# Mutating an antibody Fv against a Sporosarcina helix-turn-helix protein

The target was a helix-turn-helix domain-containing protein from Sporosarcina.

Target sequence (residues cited without a prefix): MIHAKEQKRVLLDDVDIDWVFTVQETDVFRAMWVANMSLDSIAEELGRKPLEIGLLIIEQAVLGEIKERQQGLFGQ

Starting Fv (heavy chain H: and light chain L:, each numbered sequentially): VH: QVQLVQSGAEVKKPGASVKVSCKVSGYTLIDLALHWVRQAPGKGLEWMGGFLAKYNVRIYAQKFQGRVTMTEDTSTDTAYMELSSLRSEDTAVYYCATMPSFYNEDLDDYPWGRGTLVTVSS VL: QSALTQPPSASGSPGQSVTISCTGTSSDIGRSDYVSWYQQHPGKAPKLMIYEVSKRPSGVPDRFSGSKSGNTASLTVSGLQAEDEADYYCSSSLGTPYYYVFGTGTKVTVL

The predicted pose of the binder on its target:
Amino acid sequence: MIHAKEQKRVLLDDVDIDWVFTVQETDVFRAMWVANMSLDSIAEELGRKPLEIGLLIIEQAVLGEIKERQQGLFGQ
Amino acid sequence: QVQLVQSGAEVKKPGASVKVSCKVSGYTLIDLALHWVRQAPGKGLEWMGGFLAKYNVRIYAQKFQGRVTMTEDTSTDTAYMELSSLRSEDTAVYYCATMPSFYNEDLDDYPWGRGTLVTVSS
Amino acid sequence: QSALTQPPSASGSPGQSVTISCTGTSSDIGRSDYVSWYQQHPGKAPKLMIYEVSKRPSGVPDRFSGSKSGNTASLTVSGLQAEDEADYYCSSSLGTPYYYVFGTGTKVTVL
């Protein structure tokens, strides 16, 4: 018997996410990050959902391919 | 074959601005990564910045941040570099250039413009 | 952003070899595949001689070769000819594909 407080959930389950990025798209993303573009601007220019860019930011930061910036997600 | 044709020489006074043009032929500017590089007389090459027109990306060298603006007109395939608050040490030849990178891997020779001499004197 | 360090000059007699160093850091030369070498004759725009560390564009003779080890790139010009007398600049990206930095330049003299 499982207690209700210990019930588990999977993050982003049933959310429509395109998990696949090309190498060139990722390289362009890093240029946009260095250029201090906002998450929403990056998403618009790449034709991606803002959530997909948010996931890319997390993954690239974990891999050490981008560094934290003062404006964070909002850029300039 | 890609060609970069730059505007002519300019003479400016300290405190003025200069805007150098670079017309691209043989390739569409929207699909090109373009760079600006300057060279003071008798000195080395200095990267000023670059842009990817397709993605509206502009990156400026820290030394020029706040004084340089890179723009483009994709309807005429012409790029522009504007440098403000000119000083005598800004006297240089200014080049527009293509440079090897992950972007535009289909270029063979990565041409440079012939350069635009900007002279800043009082 | 610091320039890449090159020796100010190098020389050799016709037919000999000259090697030019280009020293940077782990942030540029050390991690970049986009290391290039340019030749510049007086009054001319720079011409690409080597890209991606060791590749030659069409029309560049195979006596020009490039390599790198750690944070130092090298250009070797073998079989020196009078026309090789020029200024040579290295360049590297700093992070993909955002920043470029040039070396300080090396004047090659053919004796």
């Amino acid at each position: 018997m499982i207690h209700a407080k210990e019930q588990k959930r999977v993050l982003l389950d049933d959310v429509d996410i395109d998990w696949v990025f090309t190498v060139q798209e990722t390289d362009v993303f890093r240029a946009m990050w260095v250029a201090n573009m906002s998450l929403d601007s990056i998403a618009e220019e790449l034709g991606r959902k803002p959530l997909e860019i948010g996931l890319l930011i997390i993954e690239q930061a974990v891999l050490g391919e981008i560094k934290e910036r003062q404006q964070g997600l909002f850029g300039q | 074959q890609v060609q970069l044709v730059q505007s002519g020489a300019e003479v400016k006074k300290p405190g003025a601005s200069v805007k150098v043009s670079c017309k691209v032929s043989g390739y569409t500017l929207i699909d090109l990564a373009l760079h600006w590089v300057r060279q003071a007389p008798g000195k080395g090459l200095e990267w000023m910045g670059g842009f990817l027109a397709k993605y509206n990306v502009r990156i400026y060298a820290q030394k020029f941040q706040g004084r340089v603006t890179m723009t483009e007109d994709t309807s005429t395939d012409t790029a522009y570099m504007e440098l403000s608050s000119l000083r005598s040490e800004d006297t240089a030849v200014y080049y527009c250039a293509t440079m090897p990178s992950f972007y535009n891997e289909d270029l063979d020779d990565y041409p440079w413009g012939r350069g635009t001499l900007v002279t800043v004197s009082s | 952003q610091s320039a890449l360090t090159q020796p100010p000059s190098a020389s050799g007699s016709p037919g000999q070899s000259v090697t030019i160093s280009c020293t940077g850091t782990s942030s540029d030369i050390g991690r970049s595949d986009y290391v290039s070498w340019y030749q510049q004759h007086p009054g001319k725009a720079p011409k690409l001689m080597i890209y991606e560390v060791s590749k030659r564009p069409s029309g560049v003779p195979d006596r020009f070769s490039g390599s790198k080890s750690g944070n130092t790139a090298s250009l070797t010009v073998s079989g020196l000819q009078a026309e090789d007398e020029a200024d040579y600049y290295c360049s590297s990206s700093l992070g993909t594909p955002y920043y470029y930095v040039f070396g300080t330049g090396t004047k090659v003299t053919v004796l």

All structures and changes in binding described here were predicted by computation, and none was measured.

## 1. Positions H:102 and L:98

This mutant combined F to Y at position H:102 with Y to K at position L:98. H:F102, in CDR-H3, had packed against target Q24, D27 and V28, and L:Y98, in CDR-L3, against A31. Predicted recognition of the target was poorer. No reliable binding mode emerged, although both mutations made a packing side chain more polar, which may have been unfavourable.

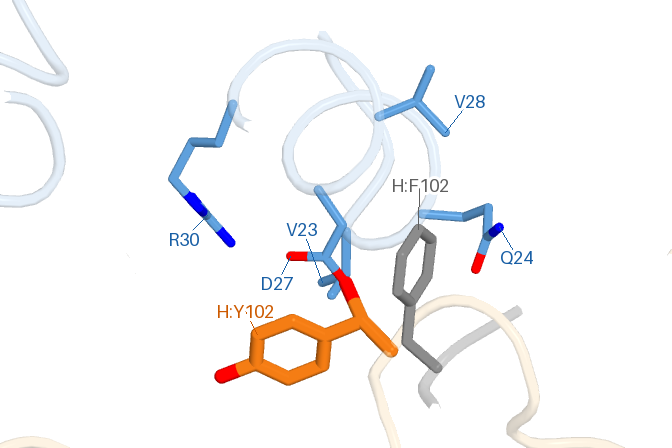
F to Y at position H:102 near Q24, D27 and V28, with the old side chain gray, the new one orange and target residues blue. Throughout, dashed lines are the polar contacts of just the one model drawn; only those that persist from model to model count as bonds in the text.

## 2. Positions H:102 and L:97

F to Y at position H:102 was next paired with P to Y at position L:97, where the CDR-L3 proline had made no steady target contact. Against the parent sequence, predicted binding was judged worse. The complex could not be modelled confidently, so neither new tyrosine could be singled out.

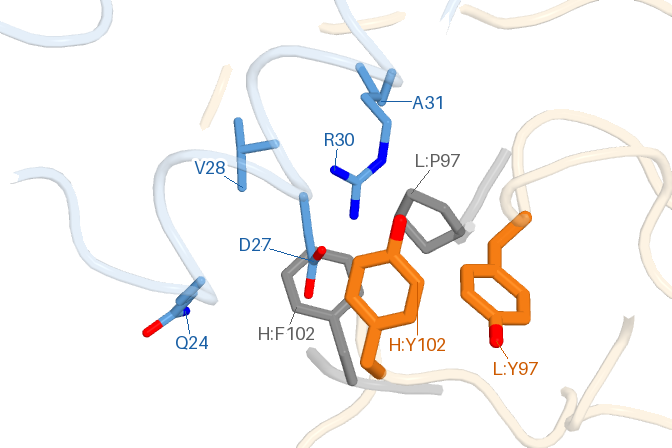
Tyrosines at H:102 and L:97, with target Q24, D27, V28, R30 and A31.

## 3. Positions H:55 and H:56

CDR-H2 received Y to L at position H:55 and N to D at position H:56. The tyrosine had lain against V28, M32 and L46, while the asparagine only grazed M37 and E45. The computed outcome was a loss of binding. The mutant's placement was uncertain, but leucine offered less packing surface, and aspartate may have been repelled by E45.

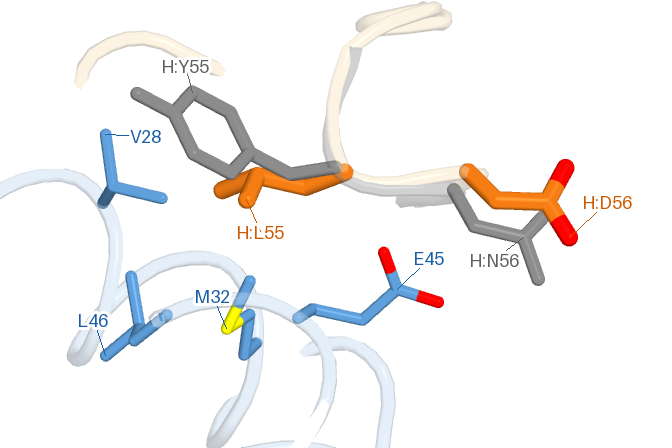
Y to L at H:55 and N to D at H:56, overlaid on the parent's pose with V28, M32, E45 and L46.

## 4. Positions H:57 and H:102

V to I at position H:57, a CDR-H2 site touching A31 and M32, accompanied F to Y at position H:102. The mutant lost predicted affinity and had no dependable pose. All three mutants with H:Y102 had now fallen behind, suggesting that the added hydroxyl was unwelcome, though it was never tested alone.

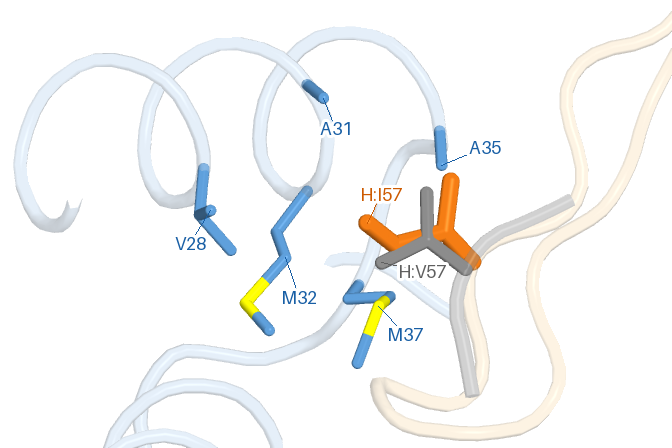
V to I at H:57, with target V28, A31, M32, A35 and M37.

## 5. Positions H:55 and H:58

Y to A at position H:55 removed the ring lying on V28, M32 and L46, while R to Q at position H:58 replaced a residue that brushed A35. With these mutations, the Fv was expected to bind worse. No trustworthy complex was obtained; alanine was probably too small to cover the hydrophobic patch.

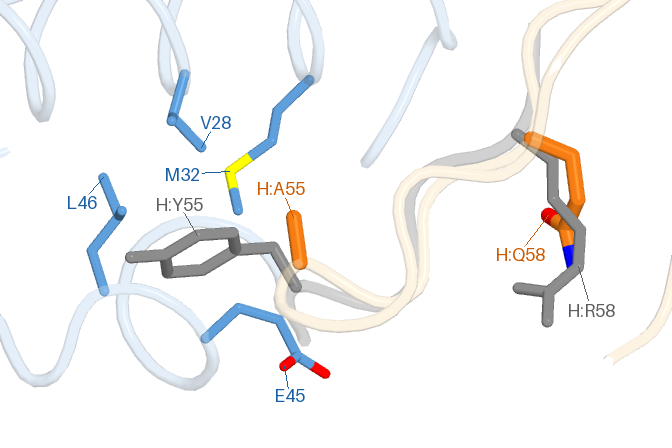
Y to A at H:55 and R to Q at H:58, superimposed on the parent's pose with V28, M32, E45 and L46.

## 6. Positions H:59 and L:97

The mutations were I to V at position H:59 and P to L at position L:97. The CDR-H2 isoleucine had packed on A31, V34 and A35, whereas the proline had no stable partner. Predicted recognition was better, and this mutant became the parent sequence.

H:V59 kept the isoleucine's contacts, and L:L97 reached A31. Elsewhere, H:V57 gained M37, H:Y103 gained V28, and H:F102 exchanged D27 and V28 for V23. Fuller nonpolar coverage of the target helix plausibly helped, but the two mutations could not be separated.

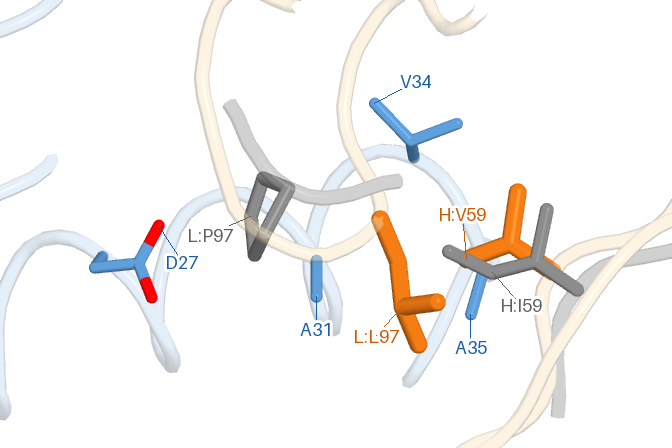
I to V at H:59 and P to L at L:97, with target D27, A31, V34 and A35.

## 7. Positions H:55 and L:98

Y to F at position H:55, over V28, M32 and L46, was combined with Y to W at position L:98. In the new parent, L:Y98 packed against R30, V34 and E65 and hydrogen-bonded to the E65 backbone. Predicted binding was judged far worse than the parent's. No convincing pose was found. Tryptophan may have been too bulky, although the heavy-chain mutation could also have contributed.

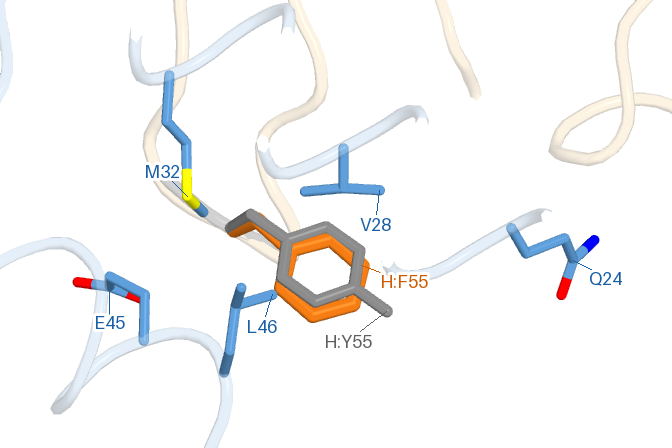
Y to F at H:55, with target Q24, V28, M32, E45 and L46.

## 8. Positions L:95 and L:98

CDR-L3 received G to S at position L:95, which had barely reached D27, and Y to R at position L:98, beside R30, V34 and E65. The outcome was a large predicted loss of binding, with the complex left unresolved. Like lysine earlier, arginine may have placed a positive charge too near R30; replacing glycine may also have strained the loop.

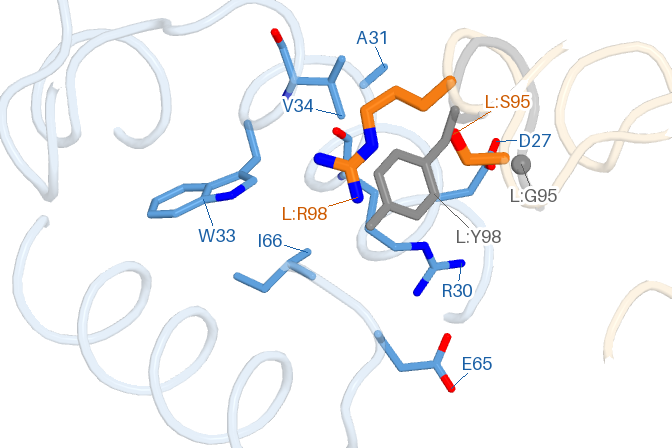
Y to R at L:98 and G to S at L:95, laid onto the parent's pose with D27, R30, V34 and E65.

## 9. Positions H:57 and L:31

This mutant carried V to I at position H:57 and R to Y at position L:31. The valine had touched A31, M32 and M37, and the CDR-L1 arginine had formed a salt bridge with E65. The mutant lost much of its predicted affinity.

H:I57 retained only M32, and L:Y31 found no steady partner. H:F102 regained D27, but H:L52 left V28, and both H:V59 and L:L97 left A31. The broken salt bridge was a likely cause, since tyrosine cannot supply the charge.

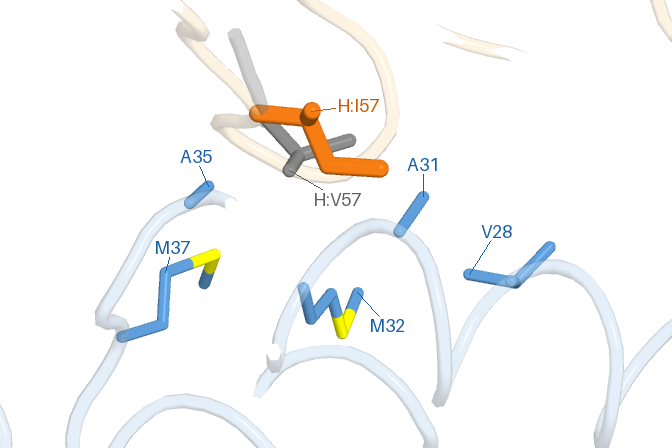
V to I at H:57, shown with V28, A31, M32, A35 and M37 of the target.

## 10. Positions H:57 and H:103

V to I at position H:57 was then paired with Y to T at position H:103, where the CDR-H3 tyrosine had rested on Q24 and V28. So mutated, the Fv was predicted to bind better, and it became the parent sequence.

H:I57 packed on A31 and M32, while H:T103 only skimmed D27 and V28. H:Y55 gained E45 and H:F102 regained D27, but H:L52 again left V28, and H:V59 and L:L97 left A31. These contacts did not readily explain the gain. They did echo several shifts in the preceding mutant, which shared H:I57, pointing to the L:31 mutation as the likelier liability there.

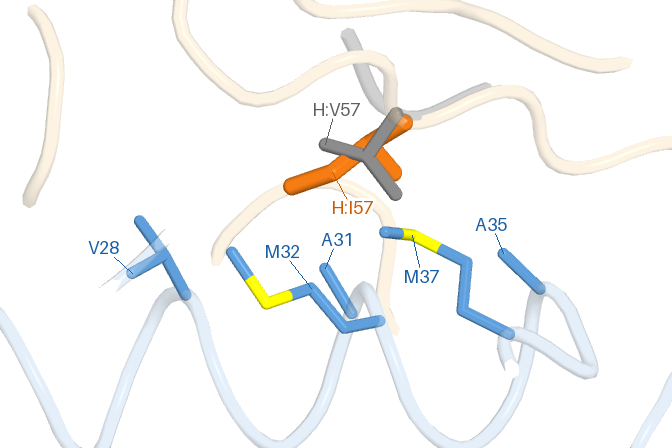
V to I at H:57, alongside target V28, A31, M32, A35 and M37.

## 11. Positions H:54 and L:96

K to E at position H:54 reversed a CDR-H2 charge at the fringe of E45. T to S at position L:96 altered a CDR-L3 residue that hydrogen-bonded to D27 through both backbone and side chain. Predicted recognition was much poorer, and no pose was credible. Glutamate may have repelled E45, or serine, lacking threonine's methyl group, may have held its hydroxyl less firmly in place.

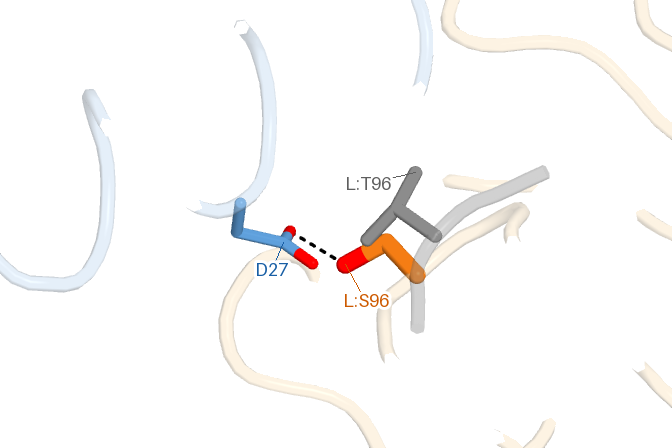
T to S at L:96, with target D27.

## 12. Positions L:31 and L:94

R to Y at position L:31, the salt-bridge partner of E65, was combined with L to D at position L:94, a CDR-L3 site without lasting target contact. Relative to the parent, computed binding was judged far worse. The pose was indeterminate, but the result again fitted a need for positive charge opposite E65, with the new aspartate a possible further burden.

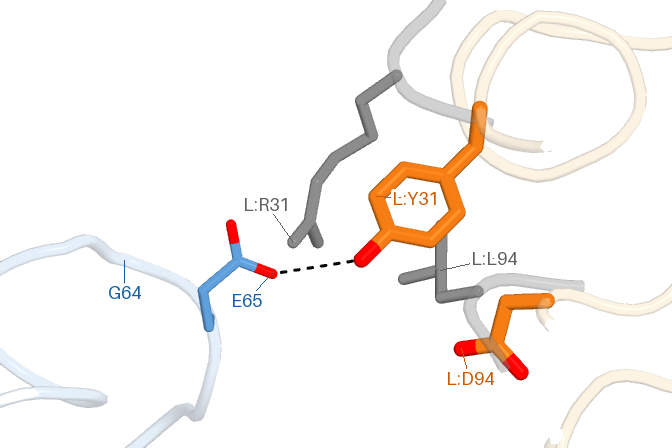
R to Y at L:31 and L to D at L:94, with target G64 and E65.

## 13. Positions H:55 and L:98

Y to F at position H:55 was joined by Y to V at position L:98. H:Y55 had contacted V28, M32 and E45, while L:Y98 had packed on R30 and V34 and hydrogen-bonded to the E65 backbone. The predicted outcome was a gain in binding, and both mutations entered the parent sequence.

H:F55 kept the tyrosine's contacts and added L46. L:V98 gave up the hydrogen bond but packed on R30, A31 and V34, and H:T103 formed a hydrogen bond with D27. Compact, nonpolar valine apparently suited this helix face better than tryptophan, which had accompanied H:F55 in mutant 7, although the parents also differed.

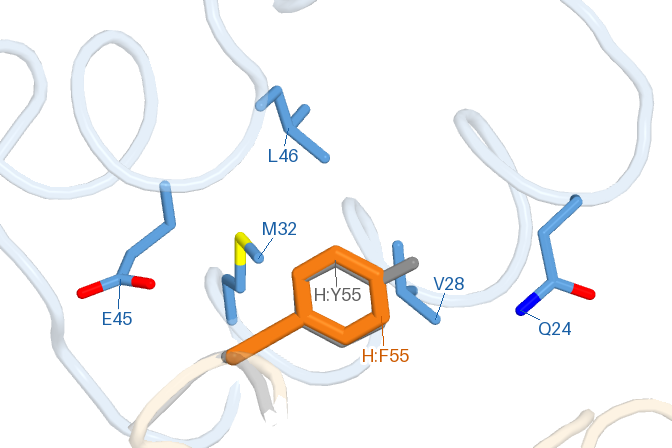
Y to F at H:55, beside target Q24, V28, M32, E45 and L46.

## 14. Positions H:59 and L:31

The mutations were V to F at position H:59 and R to Q at position L:31. The valine had sat against V34 and A35, and the arginine had paired with E65 and hydrogen-bonded to the G64 backbone. The mutant lost predicted affinity heavily and could not be positioned reliably. Glutamine could not preserve the salt bridge, and phenylalanine may have crowded the helix.

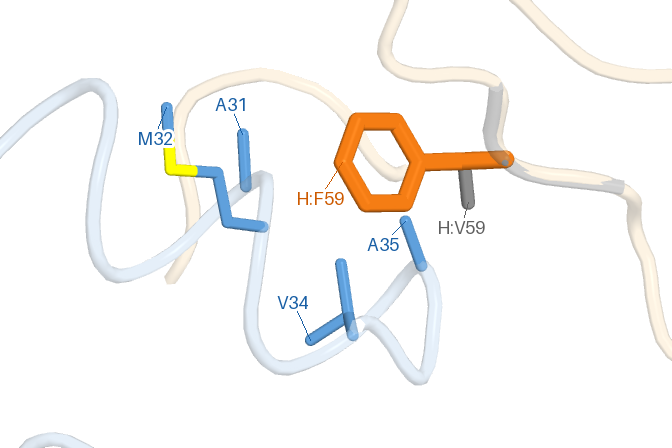
V to F at H:59, overlaid on the parent's pose with A31, M32, V34 and A35.

## 15. Positions H:55 and H:59

F to K at position H:55 and V to K at position H:59 replaced residues covering, respectively, V28, M32, E45 and L46, and V34 and A35. With both lysines, the Fv was expected to bind far worse. No well-defined complex resulted. Burying charges against largely nonpolar surfaces probably cost more than any attraction to E45 could repay.

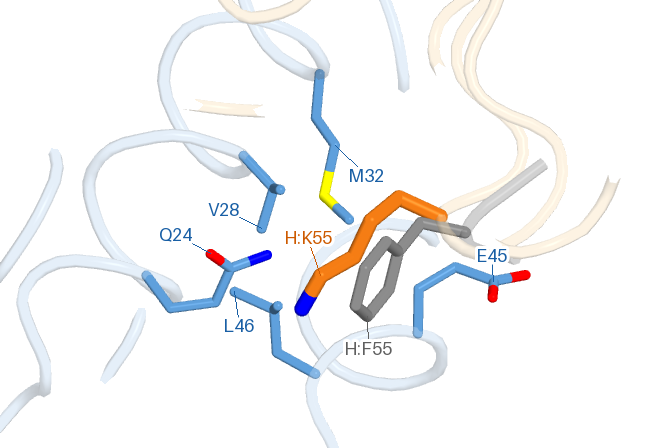
F to K at H:55, superimposed on the parent's pose with Q24, V28, M32, E45 and L46.

## 16. Positions H:55 and L:96

F to M at position H:55 removed the ring over V28, M32, E45 and L46, and T to V at position L:96 removed the hydroxyl bonded to D27. Predicted recognition was much poorer.

H:M55 kept the other contacts but not L46. L:V96 held D27 only through its backbone, and H:T103 lost its hydrogen bond to D27. Fewer partners for the aspartate and thinner hydrophobic packing may both have contributed.

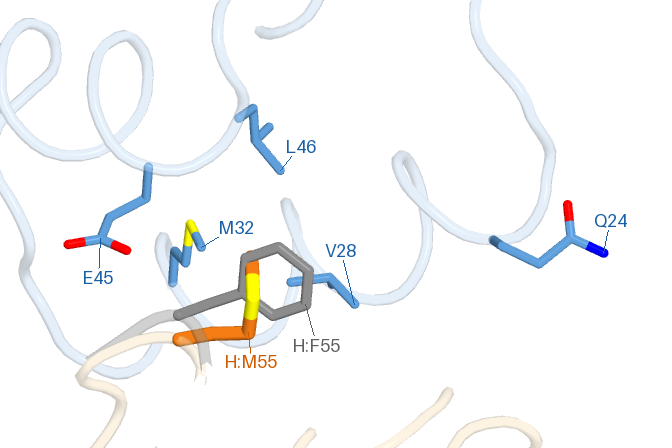
F to M at H:55, with target Q24, V28, M32, E45 and L46.

## The best design and the target's preferences

Mutant 13 was the best overall, with far better predicted binding than the starting Fv and a moderately confident interface. It carried H:F55, H:I57, H:V59, H:T103, L:L97 and L:V98.

Final sequence: VH: QVQLVQSGAEVKKPGASVKVSCKVSGYTLIDLALHWVRQAPGKGLEWMGGFLAKFNIRVYAQKFQGRVTMTEDTSTDTAYMELSSLRSEDTAVYYCATMPSFTNEDLDDYPWGRGTLVTVSS VL: QSALTQPPSASGSPGQSVTISCTGTSSDIGRSDYVSWYQQHPGKAPKLMIYEVSKRPSGVPDRFSGSKSGNTASLTVSGLQAEDEADYYCSSSLGTLVYYVFGTGTKVTVL

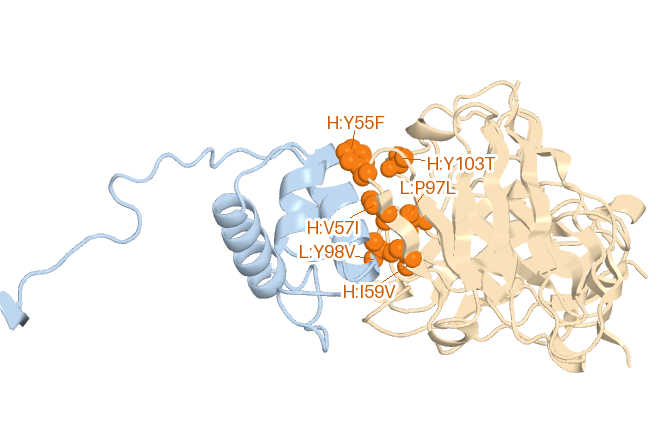
The whole final complex, with the target pale blue, the Fv pale orange and side chains differing from the start as orange spheres.

Because mutations always came in pairs, preferences at single positions remained inferences. The predictions favoured nonpolar coverage of the target's helical surface: an aromatic ring at H:55 over V28, M32 and L46, and compact aliphatic residues at H:57, H:59 and L:98 along A31, M32, V34 and A35. H:F102 against V23, Q24 and D27, and L:Y99 against V34, completed the packing. At the acidic residues, they favoured threonines at L:96 and H:103 hydrogen-bonding to D27, and arginine at L:31 engaging E65 and the G64 backbone.

The predictions argued against non-aromatic residues at H:55, large or positively charged replacements at H:59 and L:98, tyrosine at H:102, added negative charge near E45, and replacing either L:R31 or L:T96.